Researcher: The target is a polymerase nucleotidyl transferase domain-containing protein from Gammaproteobacteria.

Target sequence: MKISDNGLPVVGATARTLGIRSDIDILVISGKVKPNTGGMSVSPPPPYNLPTHRRPAAFGGTGKDPIWKINVVCLSAFQLQYRPDPLQPNKHGFIEPITEMPFEQYQQAIAATLHEWALTGHQK

Starting nanobody binder, numbered sequentially: QVQLQESGGGLVQAGGSLRLSCTTSGLTYRIYLMSWFRQAPGEEREFVGAINVRDGSTDYADSVKGRFTISRDNAKNTFYLQMNSLKTEDTAVYYCAANAYRRDDFFGKRRYWGQGTQVTVSS

Backbone model:
Amino acid sequence: MKISDNGLPVVGATARTLGIRSDIDILVISGKVKPNTGGMSVSPPPPYNLPTHRRPAAFGGTGKDPIWKINVVCLSAFQLQYRPDPLQPNKHGFIEPITEMPFEQYQQAIAATLHEWALTGHQK
Amino acid sequence: QVQLQESGGGLVQAGGSLRLSCTTSGLTYRIYLMSWFRQAPGEEREFVGAINVRDGSTDYADSVKGRFTISRDNAKNTFYLQMNSLKTEDTAVYYCAANAYRRDDFFGKRRYWGQGTQVTVSS
């Protein structure tokens, strides 16, 4: 599913959008995904925790896209959860399935969060 | 890039043991998940097991659970698959696979495969 140019995040098949790529973003076994095997990459605040090319000049980066944020407490309503990356817990984490589920269900759950994301606009 | 090289395959009698190794190299990526797969002739590639690199947690296919163990030697960038109580149906080419991200962009994720090592279990 793709979203319009009305300021909402683009849902697609890349790590730059809400899209999830099978076996690259998360391990898919017999059509299913599990916790602790990957997920959609995100960063905890502040925005400077994002890699330099993933944030715009207003946040000291070289990226072209605005920064979107989501409150992780809402994730359980979508059968999703946030798990910090144990290699870089202060900079990186995953939005992952809360339990084993079909990969397509996980993709749809990520897409369903569409209206829970907000721009980080007042931080410039 | 990550490069993966499997070794340790060979011929073994049923009931025996083998240990496979997967040696990793690559300076620009960090591996966060390592998996083992296998493929017998004419069949699709089958998941064997995986290890989360940092916390050491493991997961195994039901067909190998209790017989196979995945481990890591952090000092040598090497992952192991210890295979015990081998059966003839374990005969396959075994592959290691790594999920990794770029060290300068942890959103830049890739999956890498080794070239495989043959395991043959004779009756």
């Amino acid at each position: 599913m793709k979203i319009s140019d009305n300021g909402l995040p683009v849902v697609g098949a890349t790590a730059r959008t809400l899209g999830i790529r099978s076996d690259i973003d998360i391990l898919v076994i017999s059509g299913k995904v599990k916790p602790n095997t990957g997920g959609m990459s995100v960063s905890p605040p502040p925005p400077y925790n994002l890699p330099t090319h993933r944030r715009p000049a207003a946040f000291g980066g070289t990226g072209k896209d605005p920064i979107w944020k989501i409150n992780v407490v809402c994730l359980s309503a979508f059968q999703l959860q946030y798990r910090p990356d144990p290699l870089q817990p202060n900079k990186h984490g995953f939005i992952e399935p809360i339990t084993e589920m079909p990969f397509e269900q996980y993709q749809q759950a990520i897409a369903a969060t569409l209206h829970e994301w907000a721009l980080t606009g007042h931080q410039k | 890039q990550v490069q993966l090289q499997e070794s340790g395959g060979g011929l073994v009698q049923a009931g025996g043991s083998l240990r496979l190794s997967c040696t990793t190299s690559g300076l620009t990526y960090r591996i966060y998940l390592m998996s083992w797969f296998r493929q017998a002739p004419g069949e699709e590639r089958e998941f064997v097991g995986a290890i989360n690199v940092r916390d050491g947690s493991t997961d195994y296919a039901d067909s190998v659970k209790g017989r196979f163990t995945i481990s890591r030697d952090n000092a040598k960038n090497t992952f192991y698959l210890q295979m015990n109580s081998l059966k003839t149906e374990d005969t396959a080419v075994y592959y290691c696979a790594a999920n990794a991200y770029r060290r300068d962009d942890f959103f830049g994720k890739r999956r890498y495969w080794g070239q495989g090592t043959q395991v043959t279990v004779s009756s």

Modeller: All structures and binding effects here are computed estimates that only experiments could confirm.

Researcher: Could Phe106Leu, in the binder's CDR3 loop, strengthen binding?

Modeller: No, it is predicted to weaken binding sharply. Phe106 rests against the target's Pro51, Lys91 and His92, while the leucine variant has no reliable bound structure. A flat aromatic ring may fit there in a way that a smaller, branched side chain cannot. We keep the starting design as the parent sequence.

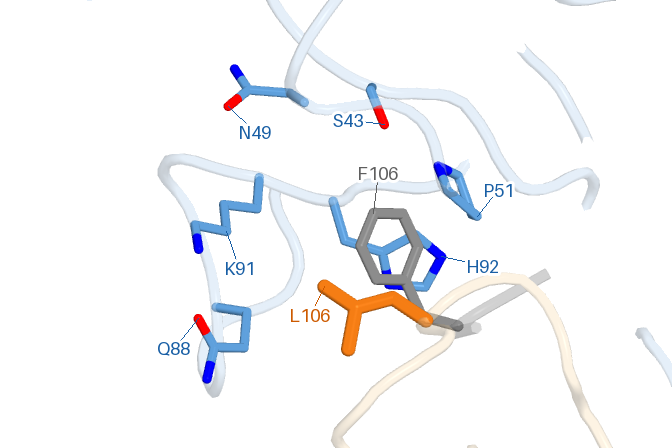
Phe106Leu near the target's Pro51, Lys91 and His92, with the old side chain gray, the new one orange and target residues blue. These views use one predicted model apiece and draw its polar contacts as dashes; the discussion ignores those that don't recur across predictions.

Researcher: Is Arg111Tyr, also in CDR3, good or bad for binding?

Modeller: Good, by the prediction. Arginine forms a salt bridge with the target's Asp23. Tyrosine gives that up but lies against Asp23, Ile24 and Leu27, while the binder's Phe107 loses contact with the target's Val42. The added nonpolar packing plausibly makes up for the charge pair. This becomes the parent sequence.

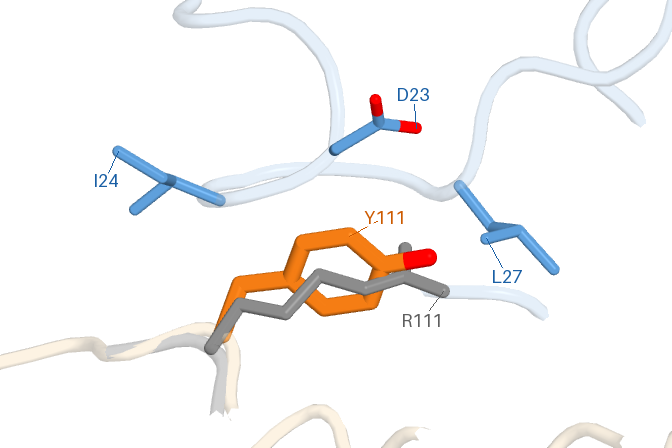
Arg111Tyr beside the target's Asp23, Ile24 and Leu27.

Researcher: How should Ala100Val rank against the parent sequence?

Modeller: Far below it in predicted binding, so it is dropped. Ala100, in CDR3, has no consistent target contact, yet with valine no convincing complex emerges. The contacts don't explain this; perhaps the branched side chain disturbs the loop's shape.

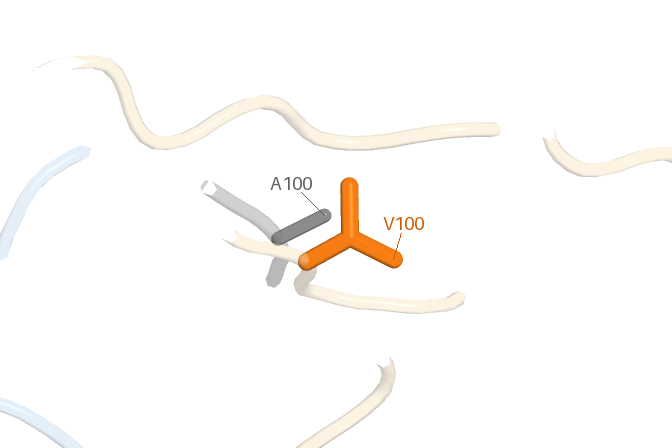
Ala100Val, with no target residue close enough to draw.

Researcher: With Arg54Phe in CDR2, does the binder still hold the target as well?

Modeller: Yes, and the model has it holding better. Arginine lies against the target's Pro86 and Leu87, and phenylalanine extends that to Asp85 and Phe94. The binder's Asn52 gains a hydrogen bond to the backbone of target Asn36, although binder Ser57 loses its bond to Asn36 and binder Tyr32 leaves Phe94. This largely nonpolar patch may prefer an uncharged neighbour. The mutation is carried forward.

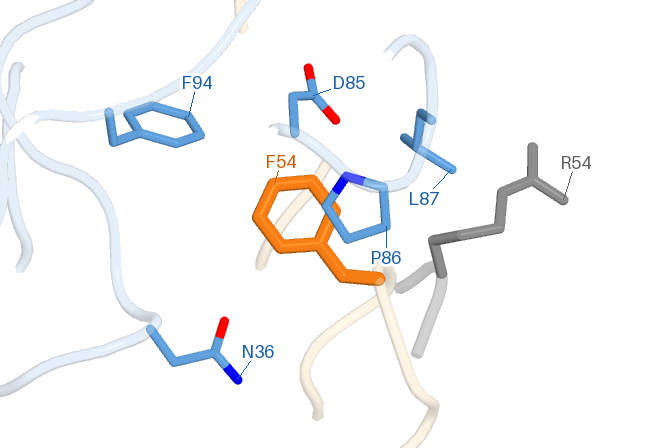
Arg54Phe among the target's Asp85, Pro86, Leu87 and Phe94.

Researcher: Could Tyr32Phe, in CDR1, improve affinity?

Modeller: No, predicted affinity falls steeply. Either ring only grazes the target's Ile24, Asp25, Thr37 and Gly38, so local contacts don't explain why the hydroxyl matters. Further off, the binder's Asp105 stops packing on target Arg54 and its Phe106 loses a backbone hydrogen bond to target Ser41, though other contacts form. Tyrosine stays.

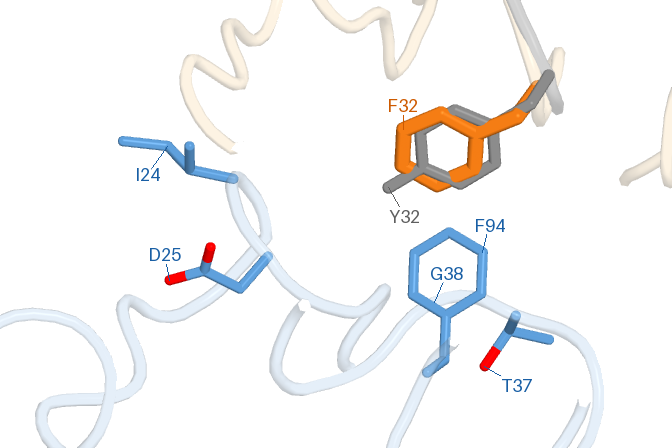
Tyr32Phe near the target's Ile24, Asp25, Thr37 and Gly38.

Researcher: Is Arg102Leu, in CDR3, good or bad for binding?

Modeller: Very bad, as modelled. Arg102 makes no lasting contact with the target, but the leucine variant cannot be placed on it with confidence. No lost contact accounts for that, so the arginine's role may be indirect. We keep it.

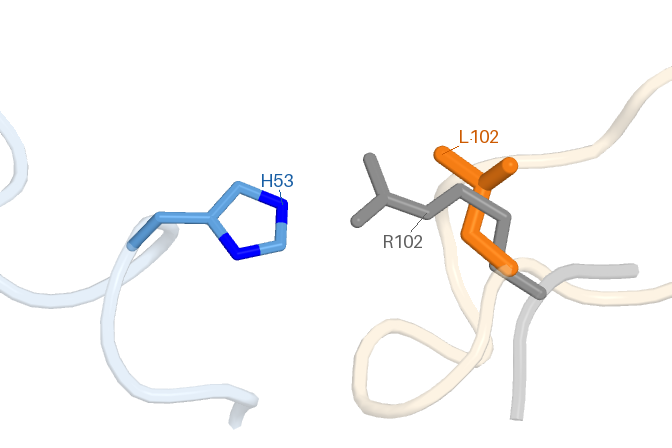
Arg102Leu near the target's His53.

Researcher: Where does the combination of Thr28Gly, Phe54Gly and Ser57Val rank?

Modeller: Above the parent sequence in predicted binding. Position 28, in CDR1, has no stable target contact either way, and position 57, in CDR2, only brushes the target's Asn36. Gly54 gives up the ring's packing and just skims the target's Pro86 and Leu87. Meanwhile the binder's Tyr32 returns to target Phe94 and its Asp55 settles on Pro86, though its Asp105 leaves target Pro51. The loops may sit more comfortably, but no single mutation can take the credit. All three enter the parent sequence.

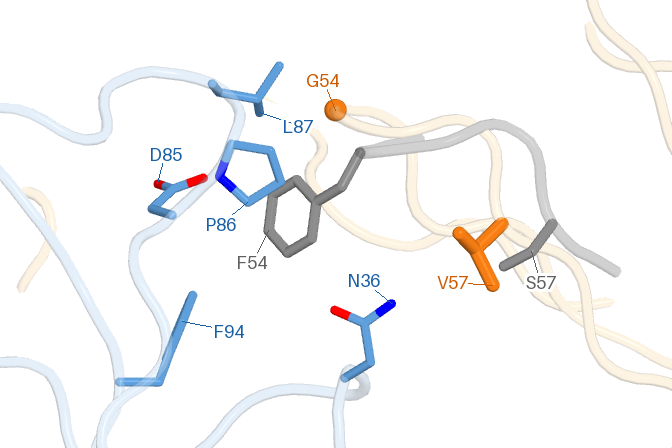
Phe54Gly and Ser57Val near the target's Asn36, Pro86, Leu87 and Phe94.

Researcher: Does the Gly54Asp variant hold on as well?

Modeller: No, its predicted hold is much weaker. Aspartate makes fuller contact with the target's Pro86 and Leu87 than glycine does, but brings a negative charge close to the target's Asp85. The binder's Asp55 also loses Pro86. Repulsion probably outweighs the extra packing, so glycine stays.

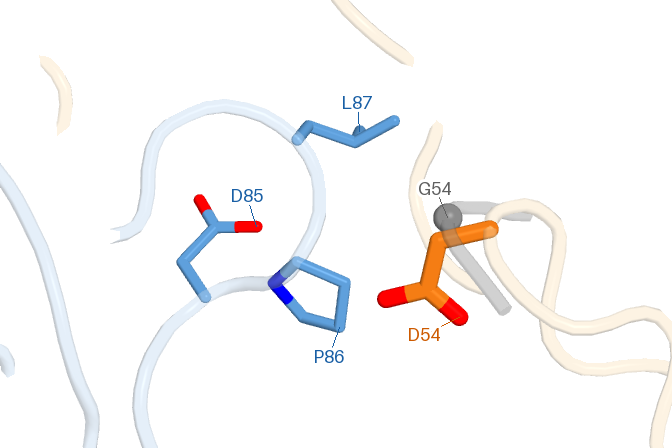
Gly54Asp beside the target's Asp85, Pro86 and Leu87.

Researcher: Could Tyr32Ser, Val57Ala and Phe106Tyr together boost binding?

Modeller: No, they likely reduce it greatly, and no dependable complex is predicted. Serine removes the ring that meets the target's Phe94, alanine trims a side chain hardly touching target Asn36, and tyrosine adds a hydroxyl to the ring by target Pro51, Lys91 and His92. Positions 32 and 106 have each been sensitive alone, so either could be responsible. None is kept.

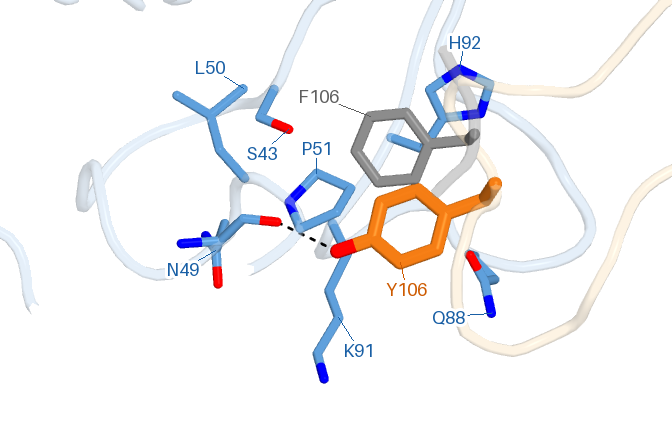
Phe106Tyr near the target's Pro51, Lys91 and His92.

Researcher: Good or bad for binding: Arg110Tyr, in CDR3?

Modeller: Neither, since predicted binding stays about level. Both side chains make only glancing contact with the target's Ile24, which suggests that the interface asks little of this position. The parent sequence is unchanged.

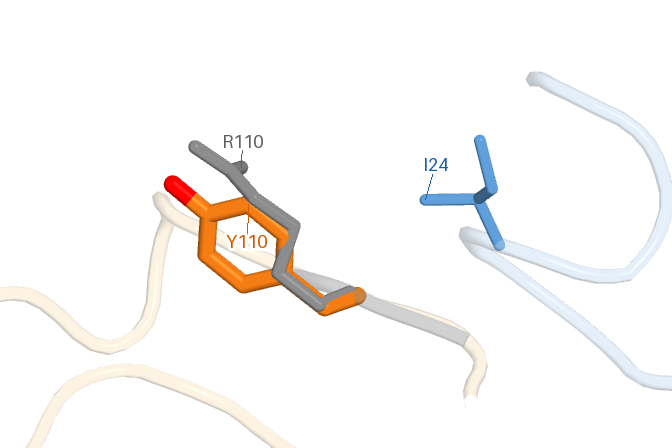
Arg110Tyr beside the target's Ile24.

Researcher: How does a CDR3 carrying Asn99Ile, Tyr101Arg and Phe107Ile rank?

Modeller: Far below the parent sequence in the predictions, with no trustworthy bound arrangement. Asn99 hydrogen-bonds to the backbone of the target's Asp23, which an isoleucine side chain cannot do. Tyr101 hydrogen-bonds to target Asp85 and Gln88 and leans on His92. Phe107 fits against target Ser41, Leu50, Pro51 and Arg54. Losing these rings and polar groups together is probably too much, though their shares cannot be separated. The set is discarded.

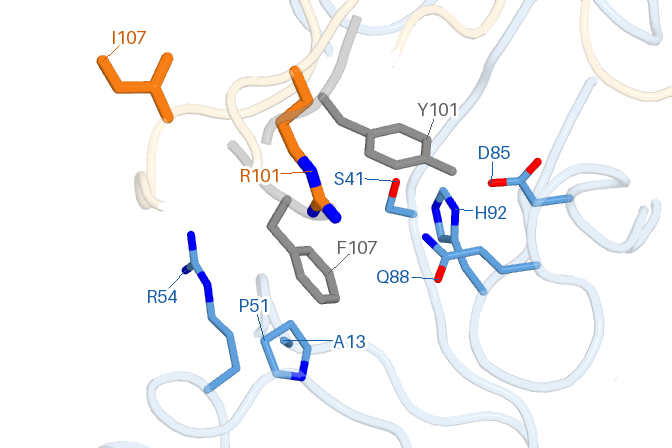
Phe107Ile and Tyr101Arg laid onto the parent sequence's pose, near the target's Ser41, Pro51, Arg54, Asp85, Gln88 and His92.

Researcher: With Asn52His, Gly54Phe and Phe106Trp, is the target held as well as before?

Modeller: No, the computed binding is weaker. In CDR2, His52 keeps a hydrogen bond to the target's Asn36 but loses the one to its backbone. Phe54 covers target Pro86 and Leu87, while the binder's Asp55 loses Pro86. Trp106 reaches further than phenylalanine, hydrogen-bonding to target Ser43 and the backbone of Asn49 and Lys91, but the backbone bond from position 106 to target Ser41 disappears. More contact need not mean a better fit, and the cause is not isolated. The parent sequence stands.

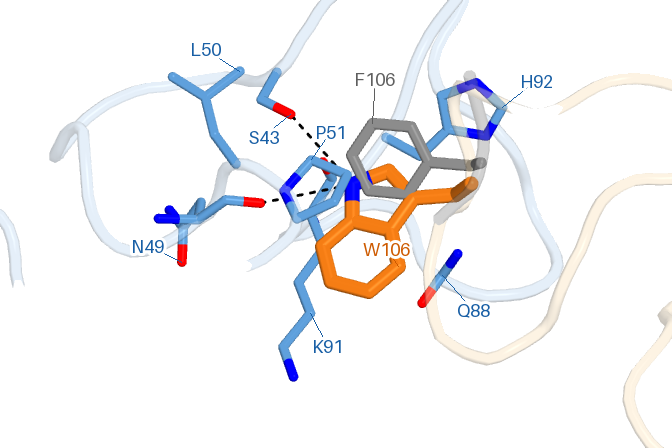
Phe106Trp among the target's Ser43, Asn49, Leu50, Pro51, Lys91 and His92.

Researcher: Could Asn99Tyr, Asp105Leu and Lys109Tyr, all in CDR3, raise affinity?

Modeller: No, a large drop is expected, and the model finds no credible complex. In the parent sequence, Asn99 bonds to the backbone of target Asp23. Asp105 pairs with the target's Arg54 and hydrogen-bonds to its His53. Lys109 pairs with target Asp25 and hydrogen-bonds to Ser41 and the Gly39 backbone. Uncharged replacements cannot form those salt bridges, and the tyrosines may also crowd the site. These mutations are left behind.

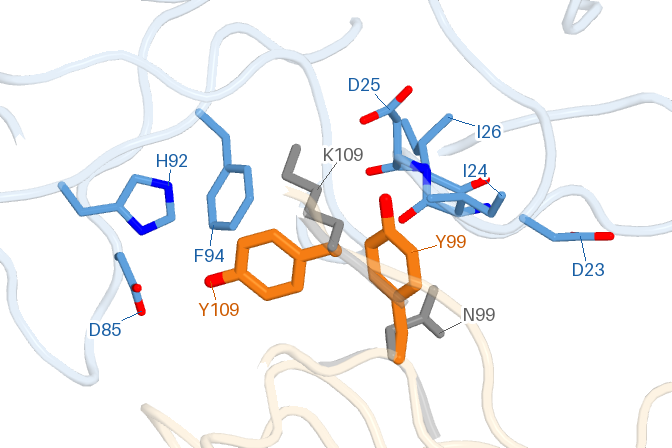
Lys109Tyr and Asn99Tyr laid onto the parent sequence's pose, near the target's Asp23, Ile24 and Asp25.

Researcher: Is Tyr111Lys good or bad for binding?

Modeller: Neither, as the two are predicted to bind about equally. Lysine gives up the packing on the target's Asp23, Ile24 and Leu27 and makes a salt bridge with Asp23. Either kind of interaction seems to serve, although the contacts don't show why the original arginine fares less well. Tyrosine stays.

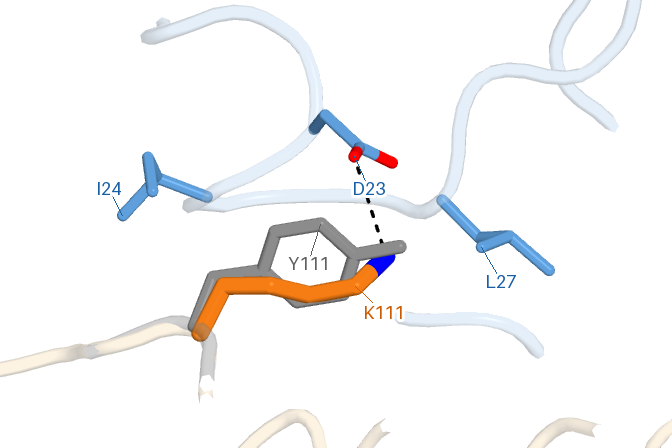
Tyr111Lys beside the target's Asp23, Ile24 and Leu27.

Researcher: How should Ser35Val, Asp105Gln and Lys109His together be ranked?

Modeller: Far below the parent sequence for predicted binding. Val35, in CDR1, meets the target's Leu27 more fully than serine does. Gln105, however, loses the salt bridge to target Arg54 and scarcely reaches His53. His109 keeps the hydrogen bonds to target Gly39 and Ser41 but loses the salt bridge to Asp25. Other contacts shift, including a new salt bridge from the binder's Arg45 to target Asp23. The missing charges at 105 and 109 are plausible causes, though neither is tested alone. We keep none of these.

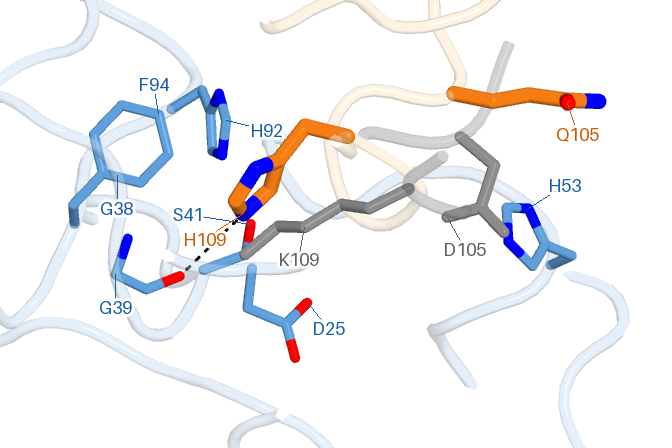
Lys109His and Asp105Gln near the target's Asp25, Gly39, Ser41 and His53.

Researcher: Does a variant with Arg30Tyr, Arg103Pro and Tyr111Leu hold on as well?

Modeller: No, it is modelled as holding less well. Tyr30, in CDR1, keeps arginine's contact with the target's Leu87 and adds Gln88. In CDR3, the backbone of Pro103 bonds to Gln88, where arginine has no regular contact. Leu111 retains target Asp23 but loses Ile24 and Leu27. Despite some gains elsewhere, the binder's Tyr101, Asp105 and Phe106 lose polar links to the target's Gln88, Arg54 and Ser41, respectively. That may reflect a shifted CDR3, but cannot be pinned on one mutation. The parent sequence remains.

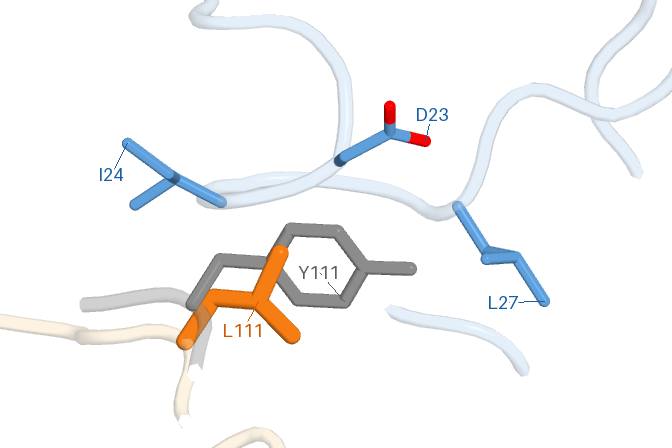
Tyr111Leu beside the target's Asp23, Ile24 and Leu27.

Researcher: Could Gly108Trp, in CDR3, boost binding?

Modeller: No, binding likely stays level. Like glycine, tryptophan hardly reaches the target's Arg54, so its bulk appears to be accommodated without adding useful contact. Glycine is kept.

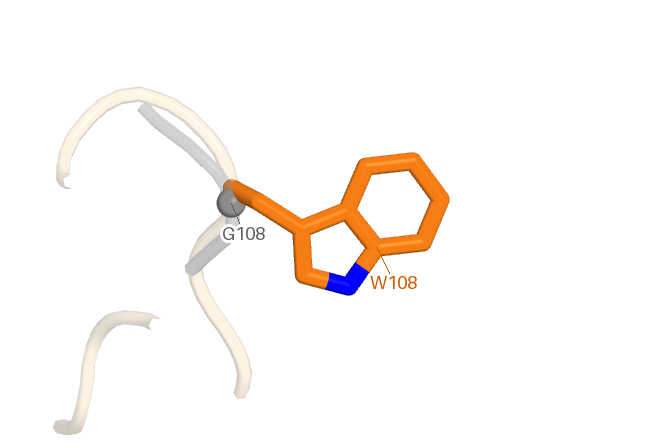
Gly108Trp, with no target residue close enough to draw.

Researcher: Which design is best overall?

Modeller: The one from the seventh step, carrying Thr28Gly, Arg54Gly, Ser57Val and Arg111Tyr relative to the start. It is predicted to bind far better than the starting design, with a confidently modelled interface.

Final sequence: QVQLQESGGGLVQAGGSLRLSCTTSGLGYRIYLMSWFRQAPGEEREFVGAINVGDGVTDYADSVKGRFTISRDNAKNTFYLQMNSLKTEDTAVYYCAANAYRRDDFFGKRYYWGQGTQVTVSS

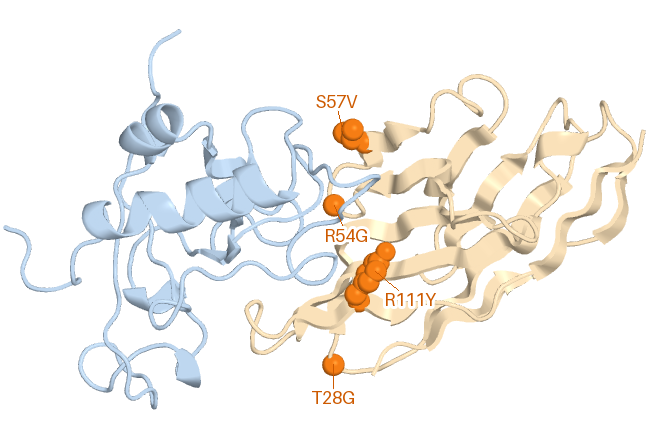
The whole final complex, with the target pale blue, the binder pale orange and side chains that differ from the start as orange spheres.

Researcher: What does this target want from a binder?

Modeller: The predictions favor an interface carried mainly by CDR3. The binder's Phe106 and Phe107 supply rings around the target's Pro51, and its Tyr101 supplies a ring and hydroxyl by target Asp85, Gln88 and His92. Binder Asp105 and Lys109 complement the charges of target Arg54 and Asp25, and binder Asn99 bonds to the backbone of target Asp23. Of these positions, only 106 is tested alone. At binder position 111, tyrosine or lysine suits the surface by Asp23.

Outside CDR3, they favor keeping the binder's Tyr32 by target Phe94, Asn52 and Asp55 by target Asn36, and Asp59 by target Lys34. Binder position 54 does best uncharged, with glycine in the best combination.

They argue against an acid at binder position 54, leucine at 106, removing the hydroxyl of Tyr32, and combinations that strip the charges from 105 and 109. The binder's Ala100 and Arg102 are also best left alone despite having no steady target contact, whereas the substitutions at 108 and 110 make little predicted difference.